The target is the co-chaperone protein HscB homolog from Bordetella parapertussis.

Target sequence: MAADDHFSLFGLPARFALDPVQLEQAWRAVAARVHPDRYATASAAERRVAMQWAARANEAYRQLRDPMLRARYLCEQAGVDLQTESNTAMDPAFLMQQMEWREMLDDARRDPAAFAALRAELEQARLRMQQTLSELIDERGDYQQAGTKVREWMFVEKLAQELSAAQPMQ

Starting minibinder: DDDDDDDLDAMVQSLARLARENPGDPRFLELLRRAYRYFRRQGGGRRRRSNARDLQELRDEAEAAQAQ

Folding the sequences together gives this model.
């Protein structure tokens, strides 16, 4: 069904790689179709349908504009349950990396140079995860491994959140 | 506070699973030692001290298994 998923709503292929400008333009085109000026003489039922479409488009845009949420959506559409299938086994190399980052986070609480270094490492991790997800999803169709990577990315985002909360005192 | 502890609990659960599935594997002994030092240094609430005790027990078991 063409309009049953977020990508088809915007006329985009169901891929991890997408052009953010194209996505925004597609979202704006939907918003223009449901603008109140186009429904000034419409029935109440027609206006309600237009508002439902607007809400659906806004939610789809929110999920597709964020690369981690987009990958999560693609995995879920492929039948991967991110809450049960990946929680039981993390890659040992990733666990080691997590411990290193947690140790750096302790230092970052008091040291602006350590803060900046950890922030840079987390940004590098985000870039590598995006490249890996593009390969897993768009080239290999390996949604099981993509789900594992999304869970790892969720840990990176939680650590980035803790880092932002730990900004050194002025 | 509680979100941070939920992440740390998930890490401890993953380490416990890997240690139970791979007794004596030196990769997981290294992870257990680092995790124990991290949680012991943190001090803090009941959950972090409980995690440190759990990791200490797992580390001790893994060291005994590796010695065989």

Every structure and binding outcome here is a computed prediction, and nothing has been measured.

## Step 1: Positions 14 and 42

Q: Does predicted binding get worse or better with Ser14Met + Gln42Lys?

A: Worse, so the starting design remains the current lead. Binder Ser14, on helix 1, rests against target Met90 and Leu95, while binder Gln42, on helix 2, hydrogen-bonds to target Asp106. Methionine may crowd its site, but the variant has no reliable pose and neither swap is tested alone.

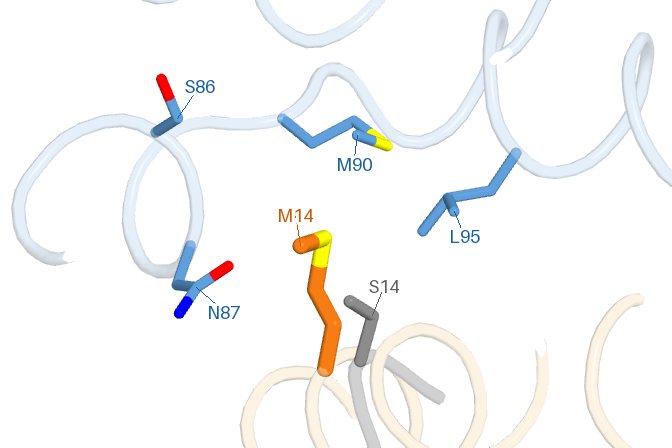
Ser14Met, with the old side chain gray, the new one orange, and target residues including Met90 and Leu95 blue. Dashes in these pictures mark polar contacts in a single prediction; a bond that most other predictions lack is treated as absent in the text.

## Step 2: Positions 4 and 34

Q: What is the predicted effect of Asp4His + Arg34Lys?

A: None. The current lead stays. Binder Asp4, on helix 1, lies near the like-charged target Glu162, and binder Arg34, on helix 2, forms salt bridges with target Glu100 and Glu103. Histidine drops the negative charge and lysine keeps the positive one, but their contacts are uncertain.

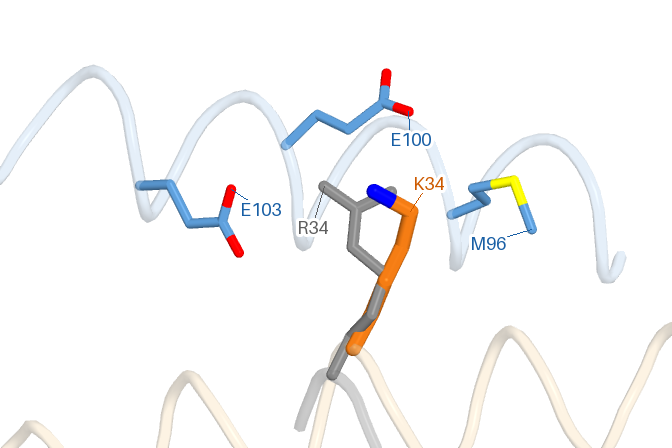
Arg34Lys with target Met96, Glu100 and Glu103.

## Step 3: Positions 6 and 42

Q: Would Asp6Glu + Gln42Val be expected to bind better or worse than the current lead?

A: Probably worse, and it is dropped. Binder Asp6 has no consistent partner on the target, so the likelier cause is valine, whose side chain cannot hydrogen-bond to target Asp106. No dependable pose confirms this.

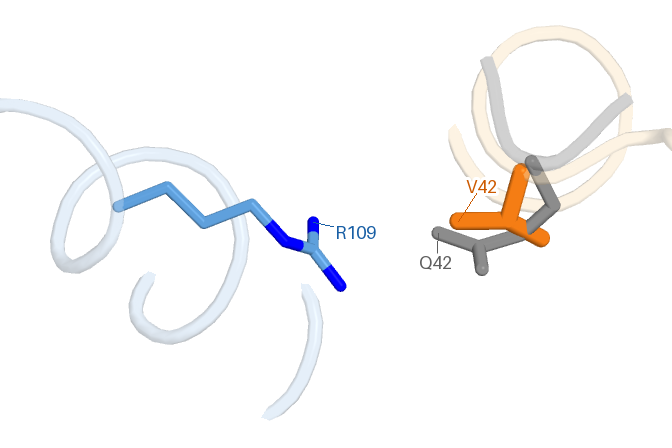
Gln42Val with target Arg109, the old binder overlaid on the new pose.

## Step 4: Positions 7 and 34

Q: Does Asp7Trp + Arg34His outperform the current lead?

A: No, it is predicted to underperform. Binder Asp7 lies against target Phe155 and pairs with target Lys158, while binder Arg34 pairs with the target's glutamates. Losing complementary charge on both helices may explain the decline, though the variant cannot be placed confidently.

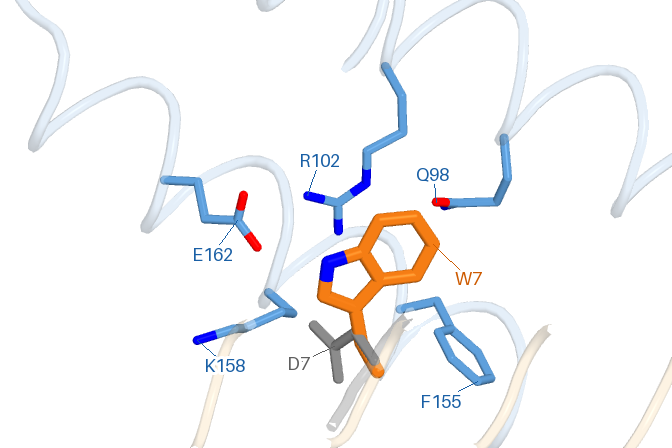
Asp7Trp with target Arg102, Phe155 and Lys158.

## Step 5: Position 11

Q: Is the binder improved by Met11Tyr?

A: Yes, in the prediction, and this becomes the current lead. Binder Met11, on helix 1, touches target Met99. Tyrosine keeps that contact, adds target Leu95 and Gln98, and hydrogen-bonds to the Leu95 backbone. A ring with a polar tip seems to suit this largely greasy patch, even though binder Arg34 loses its salt bridge to target Glu100.

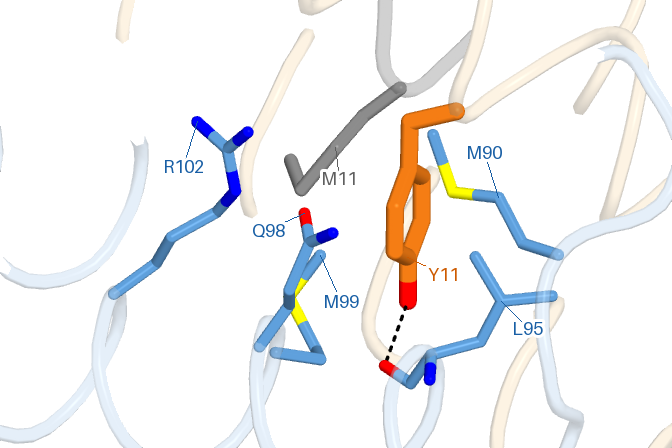
Met11Tyr with target Leu95, Gln98 and Met99.

## Step 6: Positions 34 and 41

Q: Does modelled binding get worse or better with Arg34Gly + Arg41His?

A: Far worse. In the current lead, binder Arg34 pairs with target Glu103, while binder Arg41 sits near the like-charged target Arg110. Glycine cannot form that salt bridge and tends to destabilize helices, making it the likelier cause. The swaps come together, however, and the new pose is unreliable.

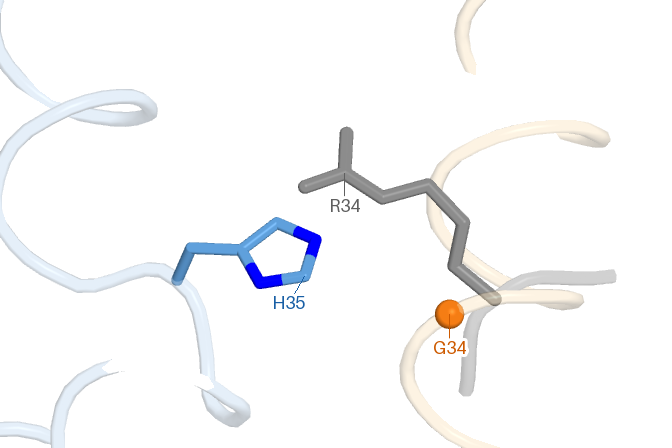
Arg34Gly with target His35, the old binder overlaid on the new pose.

## Step 7: Position 10

Q: What is the predicted consequence of Ala10Glu?

A: None. Binder Ala10 only grazes target Met90, and glutamate finds no lasting partner, so there seems little to gain or lose. The current lead keeps alanine.

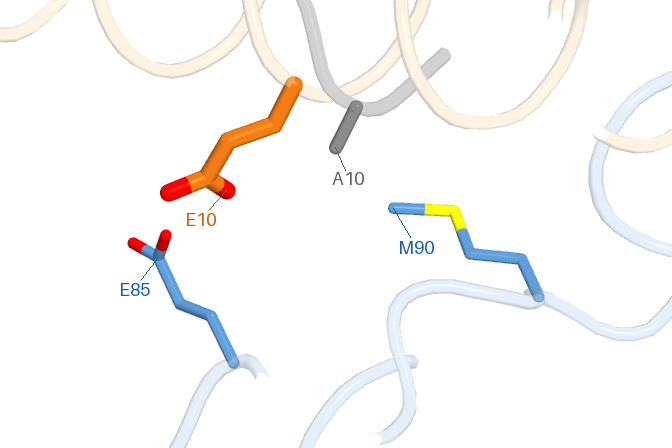
Ala10Glu with target Glu85 and Met90.

## Step 8: Positions 4 and 28

Q: Would Asp4Trp + Phe28Leu bind better or worse than the current lead?

A: Better, by prediction, and both swaps carry forward. Binder Asp4 pairs with target Lys158 but also sits by the acidic Glu162. Tryptophan removes that charge conflict and spreads across target Arg102, Leu105, Phe155, Leu159 and Glu162. On helix 2, binder Phe28 contacts target Pro92 and Met96, whereas leucine only brushes Pro92. Burial of the large tryptophan ring plausibly drives the gain, though this step does not isolate it.

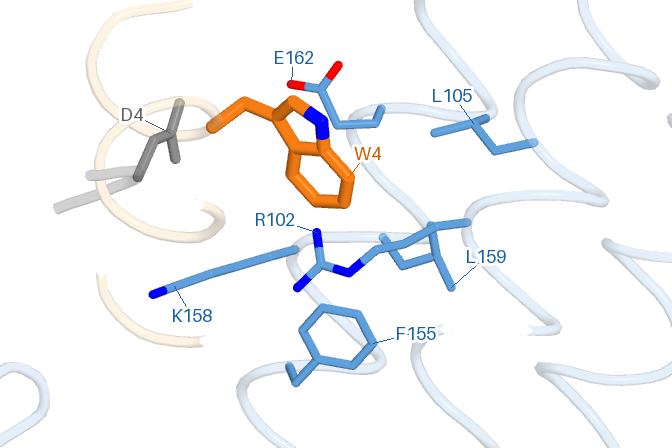
Asp4Trp with target Leu105, Phe155, Leu159 and Glu162.

## Step 9: Positions 4 and 38

Q: Does Trp4Ile + Tyr38Arg outperform the current lead in predicted binding?

A: No, it underperforms by a wide margin. Isoleucine keeps most of tryptophan's partners but no longer reaches target Leu105. Binder Tyr38, on helix 2, lies across target Met99, Arg102 and Glu103. Arginine there gains a salt bridge to target Asp106, but leaves Met99 and Glu103 and brings positive charge beside Arg102. Lost packing and repulsion could both contribute.

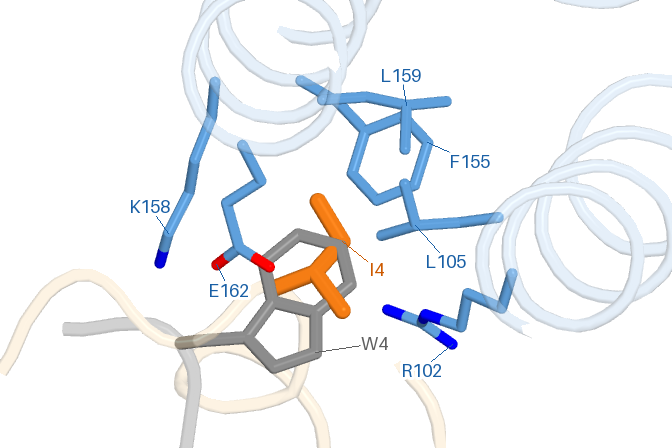
Trp4Ile with target Leu105, Phe155, Leu159 and Glu162.

## Step 10: Position 34

Q: Is the binder improved by Arg34Tyr?

A: No, predicted binding worsens sharply. Binder Arg34 runs along target Met96 and Met99 and forms salt bridges with Glu100 and Glu103. Tyrosine offers bulk without charge. Although the variant has no trustworthy pose, this lone swap suggests that the acidic patch favors a flexible, positive side chain.

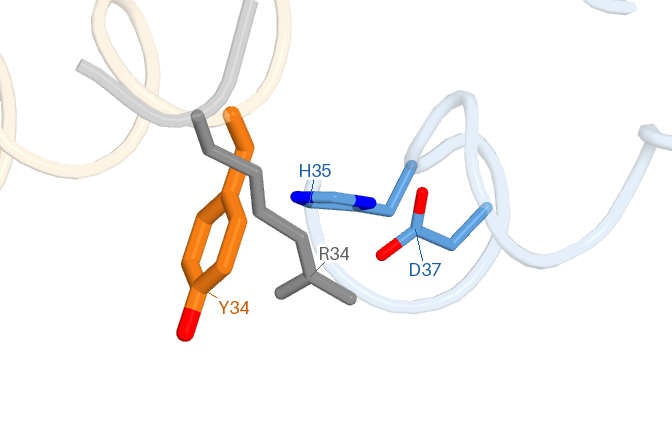
Arg34Tyr with target His35 and Asp37, the old binder overlaid on the new pose.

## Step 11: Position 38

Q: Does computed binding get worse or better with Tyr38Glu?

A: Much worse. The binder gives up the ring that covers target Met99, Arg102 and Glu103. Glutamate offers less packing surface and might be repelled by target Glu103, though where it would settle is unclear.

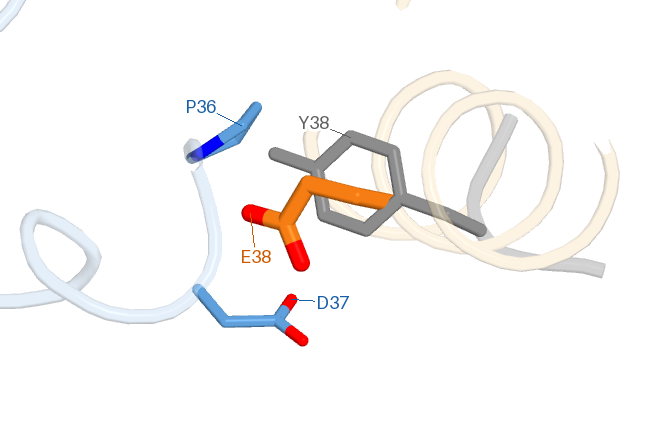
Tyr38Glu with target Pro36 and Asp37, the old binder overlaid on the new pose.

## Step 12: Positions 4 and 11

Q: Briefly, what is the predicted consequence of Trp4Asn + Tyr11Gly?

A: A steep decline. Binder Trp4 covers the patch around target Leu105 and Leu159, and binder Tyr11 covers target Leu95, Gln98 and Met99. Shrinking both probably strips helix 1 of much of its packing, and no convincing pose emerges.

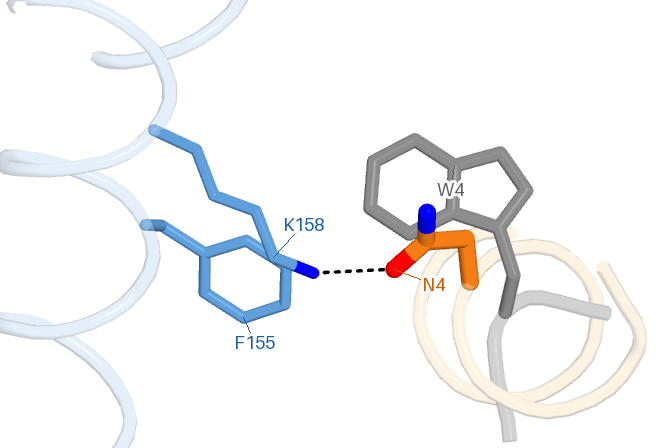
Trp4Asn with target Phe155 and Lys158, the old binder overlaid on the new pose.

## Step 13: Positions 11 and 18

Q: Would Tyr11Leu + Leu18Tyr be expected to bind better or worse than the current lead?

A: Better, and it takes over as the current lead. Binder position 11 gives up its hydrogen bond and packing around target Leu95, and leucine instead meets target Arg102 and Phe155. Farther along helix 1, binder Leu18 only skims the target, whereas tyrosine settles against target Pro92 and Leu95. The swaps may complement each other, with one covering the leucine that the other leaves, but their separate effects are unknown.

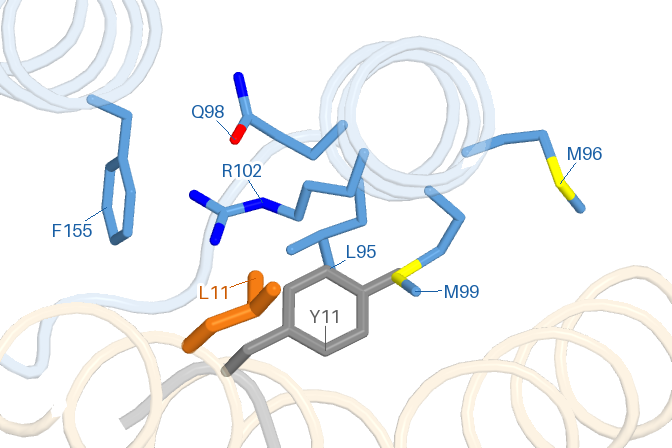
Tyr11Leu with target Leu95, Met99, Arg102 and Phe155.

## Step 14: Positions 4 and 42

Q: Does Trp4Glu + Gln42His outperform the current lead?

A: No, it is predicted to fall far behind. Binder Trp4 now rests on target Leu105, Leu159 and Glu162. Glutamate loses that packing and puts negative charge beside Glu162. Histidine preserves the hydrogen bond to target Asp106, which points toward position 4 as the problem.

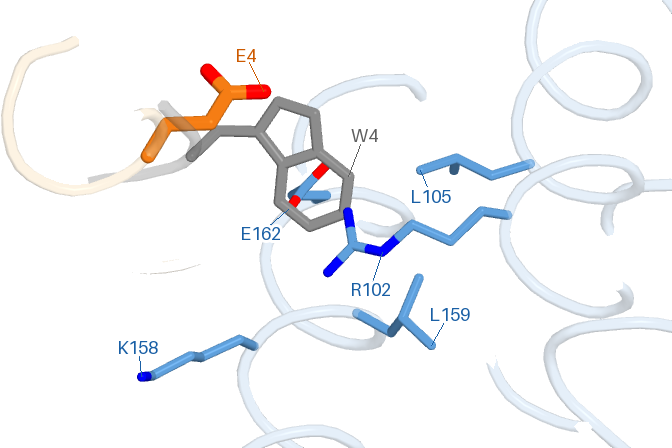
Trp4Glu with target Leu105, Leu159 and Glu162.

## Step 15: Positions 4 and 14

Q: Is the binder improved by Trp4Glu + Ser14Asp?

A: No, modelled binding is far worse. Binder Glu4 finds a salt bridge with target Arg109, but again loses tryptophan's packing and sits near target Glu162. Binder Ser14 rests against target Met90, whereas aspartate only grazes Asn87, Met90 and Leu95. The new salt bridge apparently cannot offset placing acids at these largely nonpolar sites.

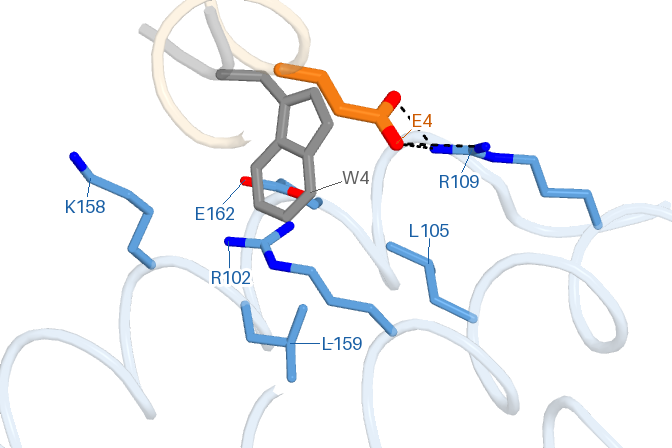
Trp4Glu with target Leu105, Arg109, Leu159 and Glu162.

## The final design

The best design comes from step 13. It carries Asp4Trp + Met11Leu + Leu18Tyr + Phe28Leu and is predicted to bind far better than the start, with moderate confidence in its modelled interface.

Final sequence: DDDWDDDLDALVQSLARYARENPGDPRLLELLRRAYRYFRRQGGGRRRRSNARDLQELRDEAEAAQAQ

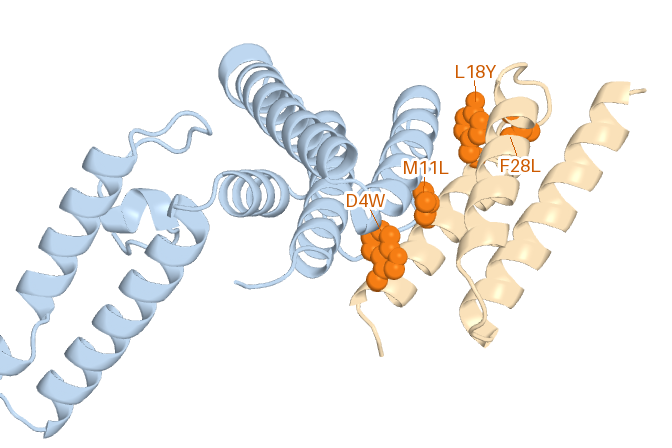
The final complex, with the target pale blue, the binder pale orange, and side chains that differ from the start as orange spheres.

## What the predictions favor

On binder helix 1, the predictions favor a large aromatic at position 4, against target Leu105 and Leu159. Tyrosine beats methionine at binder position 11, but leucine there does better still when paired with tyrosine at 18, together covering target Phe155, Pro92 and Leu95. The best design also keeps a small serine at 14 and an aspartate at 7 that pairs with target Arg102, though neither is tested alone.

On binder helix 2, single swaps support a positive side chain at 34, facing target Glu100 and Glu103, and tyrosine at 38, over target Met99 and Arg102. Weaker evidence favors a hydrogen-bond donor such as glutamine at 42, facing target Asp106.

The predictions argue against shrinking binder Trp4 or making it acidic beside target Glu162, removing the binder's charge at 34, and trading its ring at 38 for a charged side chain.